Mutational analysis of an antibody Fv modelled against a FAS1-like dehydratase domain-containing protein from Bacillaceae

Target sequence: MTQLLEGRRSEVVDITVTEQMVRDYLEVIGADMEQLHIPVTMPFIFWHKLETPWLHNAGTLVHGEQAFMTHVPLSIGSTYQCHVEVKRARTKGSMQFLEHVLEVKDGDQLMCESISTIIVIGGGSK

Starting Fv (numbered sequentially per chain; residues not labelled VH or VL are the target's): VH: EVQLVESGGGLVQPGGSLRLSCAASGFISFILLAHWVRQAPGKGLEWVASIASFLGVIYYADSVKGRFTISADTSKNTAYLQMNSLRAEDTAVYYCARLLNLYGSFYWGQGTLVTVSS VL: DIQMTQSPSSLSASVGDRVTITCRASQSISSYLAWYQQKPGKAPKLLIYSASTLQSGVPSRFSGSRSGTDFTLTISSLQPEDFATYYCQQRYKQPRTFGQGTKVEIK

A model of the two together, with the target as the first chain:
Amino acid sequence: MTQLLEGRRSEVVDITVTEQMVRDYLEVIGADMEQLHIPVTMPFIFWHKLETPWLHNAGTLVHGEQAFMTHVPLSIGSTYQCHVEVKRARTKGSMQFLEHVLEVKDGDQLMCESISTIIVIGGGSK
Amino acid sequence: EVQLVESGGGLVQPGGSLRLSCAASGFISFILLAHWVRQAPGKGLEWVASIASFLGVIYYADSVKGRFTISADTSKNTAYLQMNSLRAEDTAVYYCARLLNLYGSFYWGQGTLVTVSS
Amino acid sequence: DIQMTQSPSSLSASVGDRVTITCRASQSISSYLAWYQQKPGKAPKLLIYSASTLQSGVPSRFSGSRSGTDFTLTISSLQPEDFATYYCQQRYKQPRTFGQGTKVEIK
């Protein structure tokens, strides 16, 4: 199989950042709760509202590198347009290295990105 | 489908060392919040240490500070507790509680017994 | 560190009794308090988080409330499976300290 998964992307989903969502996230990551704020890591959890069907039958998944970029801070109460795309794919032996970028947008404005390398072990085809 | 397996407990002399492991199987979470909580025989729960590796923050109870080191290896989906300079009062069942995905509840292991005696 | 003081240390009750356990924080922790149940030889089980929110699968006879830094776990009608030790834990600040526990025994 010579086909790469590069360029696969989810549908765009509207995600509202609620106060409860921020509280729940801060509590589960062990942050101090004195002052609510949106951590730069929080956009990763938006993935649970996105579909990535190319991962469903892909073999064993390993979470590799993770990075975050914040261009404009998010606001509690605001709704953002979110999707995830495989920006780069490479194969080394039986492993595929898939760089997923989750983009959070307000209209045309890119607010922040969650960049996740997912390693697929043992998968051979889509 | 997710399972936590604690290991590394046992009998050790005072002043000795043990390394506890808390391994998870299943899908990997890049954010590891792990707690070690211990319970001496017939006593209550005592929080020991926490690691929020993605935030770069580590916390210890005063009773173990300087002697215990908590760490995590995300590539192995495993949290560790290195216990040095062990004392009789460290004798307890050590539980691991972990956040294995960002949307779920904590998972608890069944505990591993550490006995510190001559 | 935030100290969590439970009372009573133990109590005896009969099936059907209303049981109340209290937990006091040494400083404000907002509503970031959890209640756990532990039976002998078992890991703790989460009952209530955020002071008053029941964990999924927990019977409705369990409830939690807050007044300032005082928190209350109530069992409205004690059942045979409720004889256990109960712990509070604050989740406001690290370290997430526990209360010393309350043992509920059959009378």

All structures and outcomes below were computed by a structure prediction model, and real binding may differ.

Round 1. VH F30M+F54Y was combined with VL Y32G+R96L. VH F30 (CDR-H1) had touched F44, H63, Q66 and F68, and VH F54 (CDR-H2) T41, Q66 and F68. VL Y32 (CDR-L1) had contacted R23 and M33, and VL R96 (CDR-L3) had hydrogen-bonded to the E27 backbone. The variant underperformed the starting design, the first incumbent, in silico. It could not be placed reliably, so contacts offered no explanation.

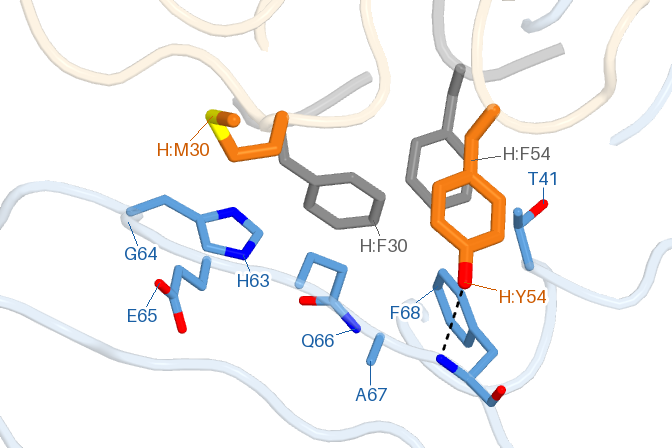
VH F30M+F54Y near T41, H63, Q66 and F68, with old side chains gray, new ones orange and target residues blue. Each close-up shows one of several predicted models, with close polar atoms joined by dashes; the discussion ignores those that don't recur across predictions.

Round 2. VH L102F (CDR-H3) and VL Y92W (CDR-L3) replaced a leucine touching F44 and I45 and a tyrosine touching M33 and E34. The pair came out ahead in the prediction and was carried forward. VH F102 lay against Y25, V28 and I45, while VL W92 kept a backbone hydrogen bond with M33 and added R23. The larger rings may have buried more surface.

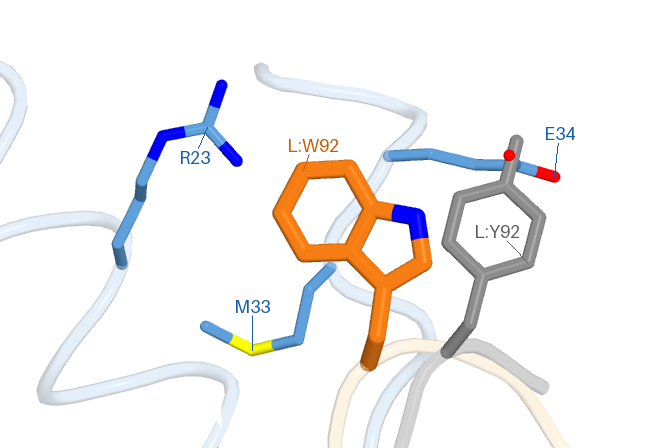
VL Y92W beside R23, M33 and E34.

Round 3. VH I31M+N101T+Y103F was tested with VL Q94Y. In the incumbent, VH I31 touched F44, VH N101 had no persistent partner, VH Y103 hydrogen-bonded to H48, and VL Q94 bonded with G30 and D32. Predicted binding was stronger, and all four were kept. In a shifted pose, VH M31 and T101 reached H48, VH F103 settled among M21, I45, H48 and K49, and VL Y94 bonded to the V28 backbone. Broader nonpolar packing plausibly helped, although no mutation was isolated.

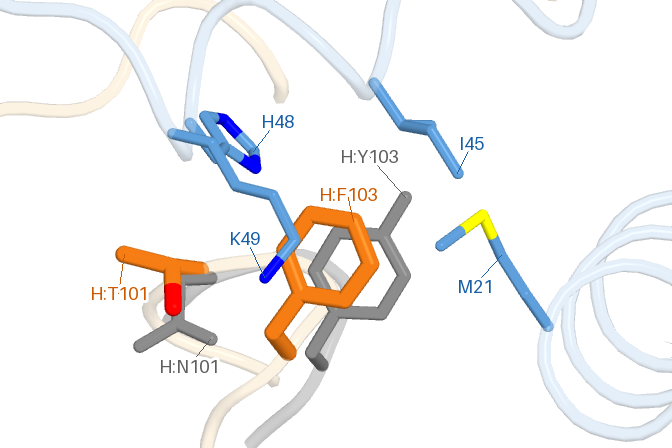
VH Y103F+N101T with M21, I45, H48 and K49, the old binder superimposed on the new pose.

Round 4. VH F30N+F103L removed two rings, the first now resting on W47, L55, L61 and I118, the second on M21, I45, H48 and K49. The variant fell far behind in the prediction. The Fv docked differently, with VH N30 only grazing H63 and G64, and VH L103 grazing H48. The smaller side chains apparently could not anchor these largely hydrophobic patches.

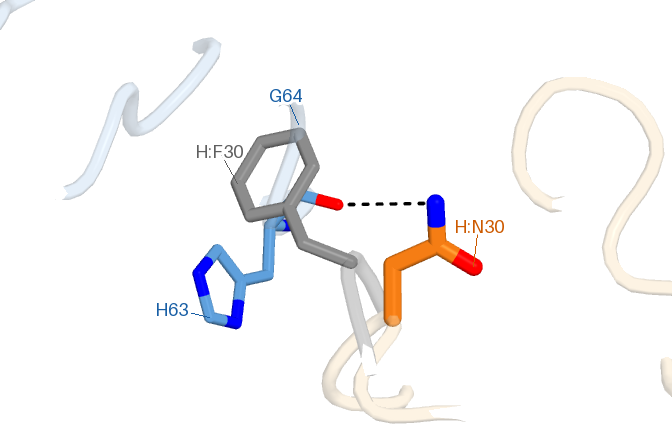
VH F30N near H63 and G64, the old binder superimposed on the new pose.

Round 5. VH L33V+F106Y altered a CDR-H1 leucine packed against V28 and a CDR-H3 phenylalanine without a lasting contact. This design outperformed the incumbent in silico and replaced it. VH V33 still met V28, which VH Y106 brushed. These small differences hardly explained the gain, which may have been indirect: VH F103 exchanged I45 for I15 and F46, and VL S31 bonded to R23.

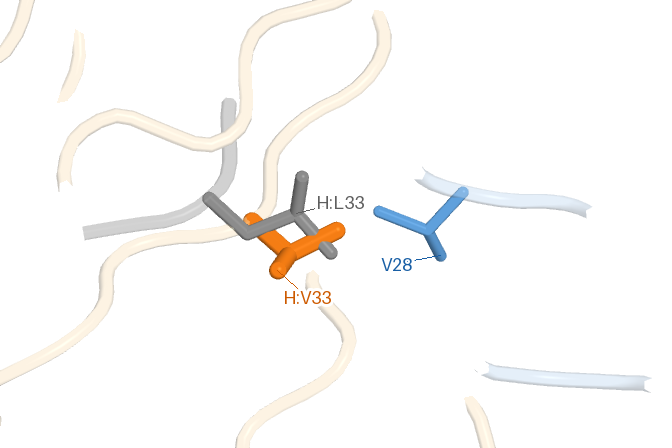
VH L33V beside target V28.

Round 6. VH F102L+Y106T accompanied VL Y32N+Y49M. VH F102 had covered D24, Y25, V28 and I45, and VH Y106 had skimmed V28; VL Y32 had touched R23, E27 and M33, and framework VL Y49 had touched Q20. The set was inferior by the score. VH L102 lost D24, VL N32 retained only M33, VL M49 merely brushed E27, and VH T106 disengaged. Removing these rings probably thinned the packing along the helix bearing D24 and E27.

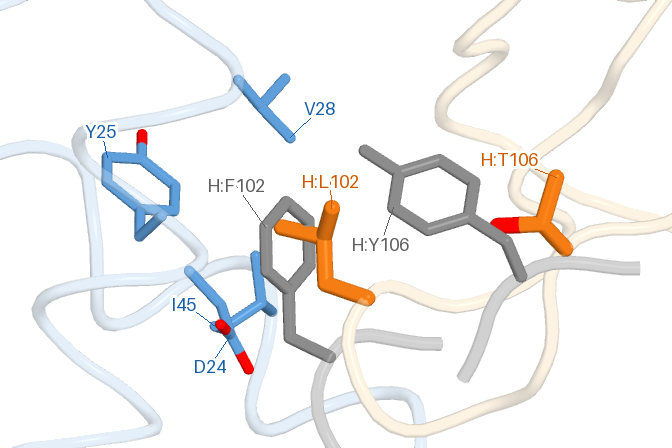
VH F102L+Y106T with D24, Y25, V28 and I45.

Round 7. VH F27Y+F102S+F103L was joined by VL S50M (CDR-L2). VH F27 had rested on H48, VH F102 and F103 had spanned the patch from M21 to K49, and VL S50 had hydrogen-bonded to R23. Predicted binding was weaker. VH S102 made no steady contact, and VH L103 moved onto D24, Y25 and I45, apparently an incomplete substitute for the missing ring. VH Y27 and VL M50 made only marginal contacts.

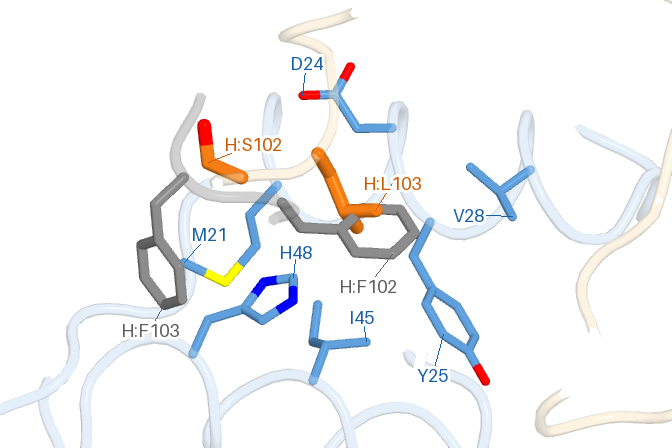
VH F103L+F102S with M21, Y25, I45 and H48, the old binder superimposed on the new pose.

Round 8. The mutations were VH I28V+F30N+L55F and VL Y49L. VH I28 had been unengaged, VH F30 had packed against F44, W47, L55, L61 and I118, VH L55 (CDR-H2) against Y25, I29 and T41, and VL Y49 against Q20. The variant came out behind in the prediction. As the pose shifted, VH V28 and N30 formed hydrogen bonds with the H63 and G64 backbones, respectively; VH F55 lost Y25 and VL L49 lost Q20. The new bonds seemingly did not repay the lost hydrophobic burial.

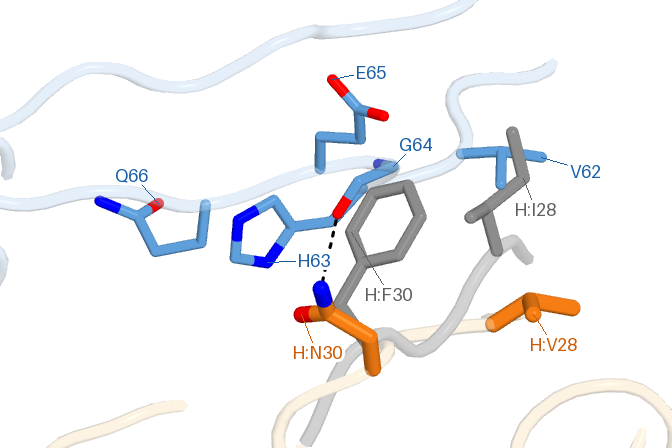
VH F30N+I28V near V62, H63 and G64, the old binder superimposed on the new pose.

Round 9. VH F27H+Y59F+F102S was paired with VL S50G. VH F27 had contacted H48 and VH F102 the Y25/V28/I45 patch, while VH Y59 (CDR-H2) and VL S50 had hydrogen-bonded to the I29 backbone and R23, respectively. The combination was predicted to destabilize the complex greatly. Both bonds disappeared with the hydroxyls, VH H27 only brushed E51, and VH S102 only brushed K49. Polar and nonpolar losses probably compounded.

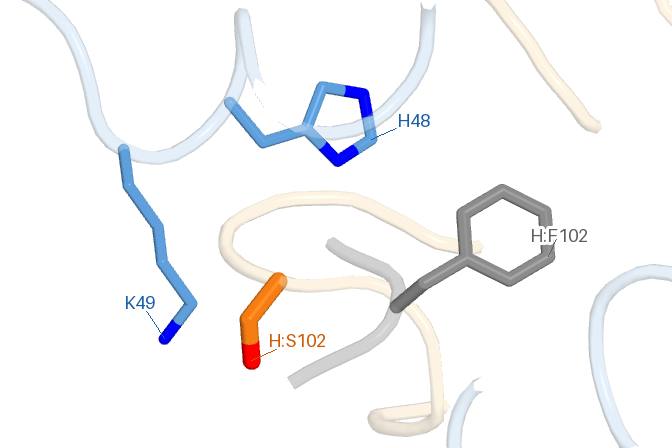
VH F102S near H48 and K49, the old binder superimposed on the new pose.

Round 10. VH I28D and VL W92Y changed an unengaged isoleucine and a tryptophan lying on M33 and E34. The result was about level by the score, and the incumbent stayed. VH D28 grazed H56, while VL Y92 packed against D32 and M33 and bonded to the D32 backbone. Either aromatic residue appeared to suit this target loop.

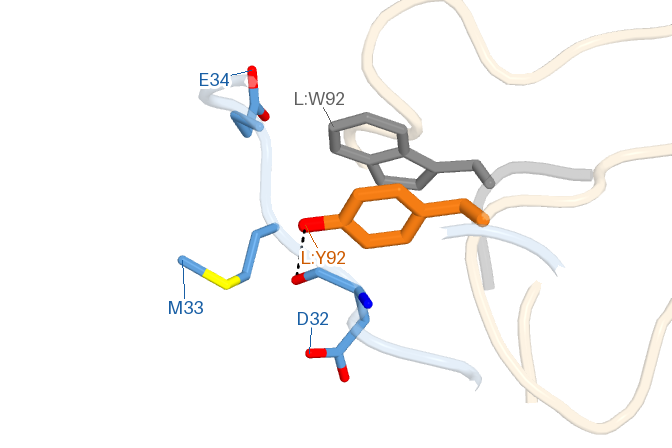
VL W92Y beside D32, M33 and E34.

Round 11. VH A52V+L100K replaced a CDR-H2 alanine that scarcely reached V28 and a CDR-H3 leucine with no stable partner. The pair was predicted to stabilize the complex and became the incumbent. VH V52 packed against V28 and I29, VH K100 skimmed H48, and VH F30 gained a backbone hydrogen bond to H63. The added methyl groups of valine may have filled a small gap, though a contribution from lysine could not be excluded.

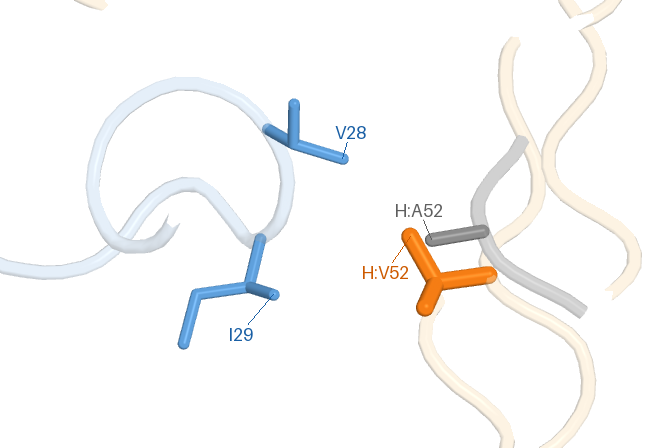
VH A52V beside target V28 and I29.

Round 12. VH F30R+Y59D introduced charges in place of the ring contacting F44, W47, L55, H63 and I118 and the tyrosine bonded to the I29 backbone. Predicted binding was much weaker. VH R30 retained only W47, and VH D59 had no steady contact. Arginine was presumably a poor match for the hydrophobic patch, and aspartate too short to replace tyrosine.

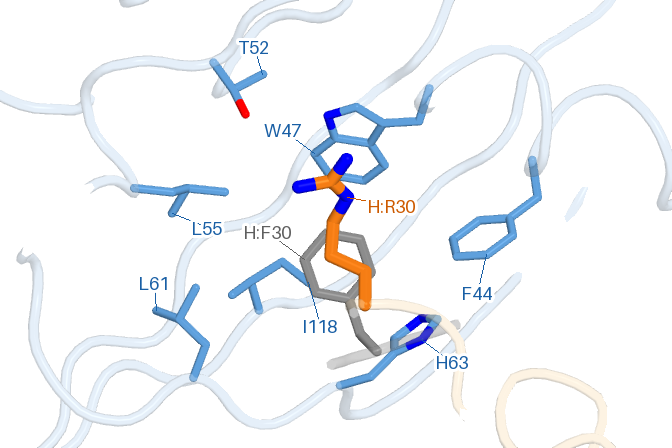
VH F30R with F44, W47, L55, H63 and I118.

Round 13. VH L99F+K100D was combined with VL Y32I+W92R. VH L99 (CDR-H3) had touched V28 and VH K100 had grazed H48; VL Y32 and W92 had together covered R23, E27, M33 and E34. The variant was far inferior by the score. VH F99 kept V28, but VH D100 disengaged, VL I32 lost R23, and VH F102 lost Y25. VL R92 gave up M33 for a salt bridge with E34, which apparently could not offset the reduced packing.

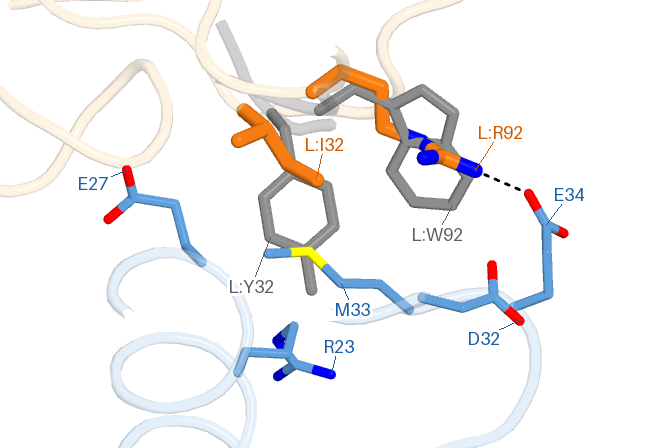
VL W92R+Y32I with R23, E27, M33 and E34.

Round 14. VL Y32F+R91N modified the tyrosine on R23, E27 and M33 and a CDR-L3 arginine packed against E27. The pair underperformed in silico. VL F32 kept the same partners and VL N91 hydrogen-bonded to E27, although VH F30 lost target L55. The contacts explained little; losing the positive charge near E27, or the tyrosine hydroxyl, may have mattered.

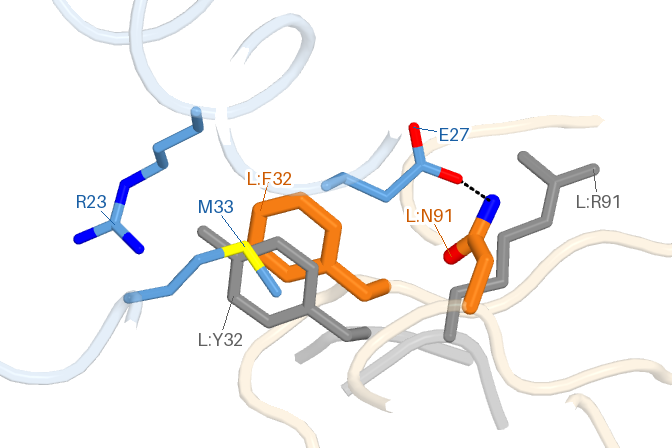
VL Y32F+R91N with R23, E27 and M33.

Round 15. VH F54H+F102N exchanged one ring lying on F44 and another on Y25, V28 and I45. The variant finished far behind in the prediction. VH H54 only grazed H63, and VH N102 held no lasting contact. Although VH F103 reached D24 and Y25, the more polar replacements seemed unable to engage these nonpolar surfaces.

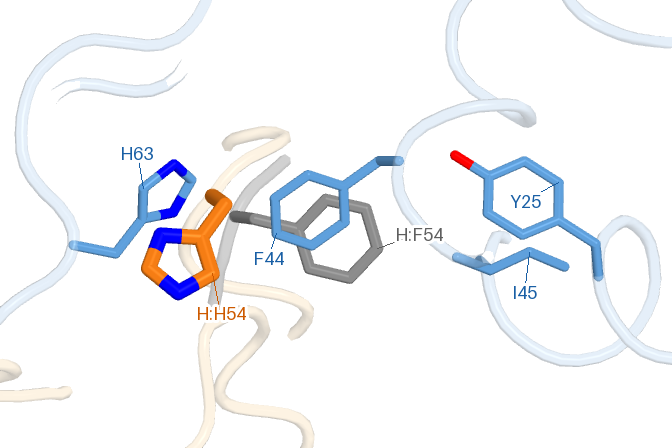
VH F54H near Y25, F44, I45 and H63.

Round 16. VH L55E+L99P+F102I was tested with VL Y94H. VH L55 had contacted I29 and T41, VH L99 V28, and VH F102 Y25, V28 and I45; VL Y94 had bonded to the V28 backbone. The set underperformed by a wide margin in silico. The pose shifted: VH E55 left I29 and bonded to T41, VL H94 bonded with G30 and D32, and VH P99 kept V28. VH I102 scarcely reached V28, and VH F30 lost W47 and L55, suggesting that both anchors had loosened.

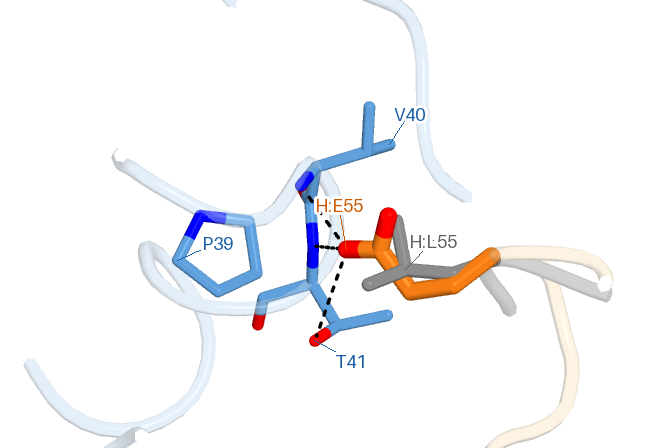
VH L55E with P39, V40 and T41, the old binder superimposed on the new pose.

The best design was that of round 11, which far outperformed the start in silico and had a confidently predicted interface. It carried VH I31M+L33V+A52V+L100K+N101T+L102F+Y103F+F106Y and VL Y92W+Q94Y.

Final sequence: VH: EVQLVESGGGLVQPGGSLRLSCAASGFISFMLVAHWVRQAPGKGLEWVASIVSFLGVIYYADSVKGRFTISADTSKNTAYLQMNSLRAEDTAVYYCARLKTFFGSYYWGQGTLVTVSS VL: DIQMTQSPSSLSASVGDRVTITCRASQSISSYLAWYQQKPGKAPKLLIYSASTLQSGVPSRFSGSRSGTDFTLTISSLQPEDFATYYCQQRWKYPRTFGQGTKVEIK

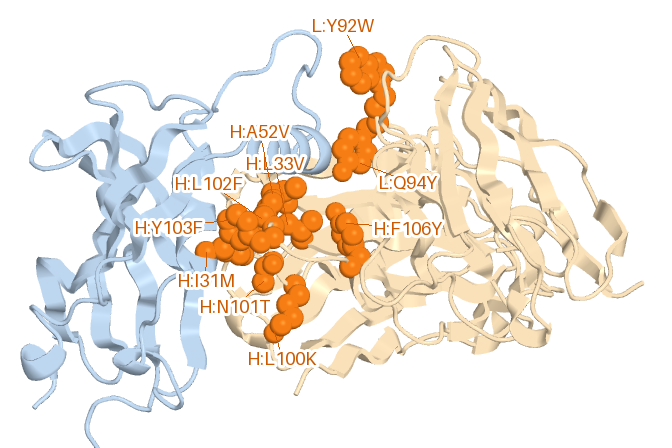
The final complex, with the target pale blue, the binder pale orange and side chains differing from the start as orange spheres.

The predictions favored three VH phenylalanines as anchors: F30 against F44, W47, L55 and I118; F102 against Y25, V28 and I45; and F103 against M21, I45, H48 and K49. Around V28 and I29, they favored aliphatic side chains at VH 33, 52, 55 and 99, with VH Y59 and VL Y94 and R96 donating hydrogen bonds to the target backbone. Near E27, M33 and E34, they favored tyrosine at VL 32, arginine at VL 91, and tryptophan or tyrosine at VL 92. They disfavored smaller, polar or charged replacements for the anchors, even when new hydrogen bonds formed. Because mutations were always tested in groups, each preference remains an inference.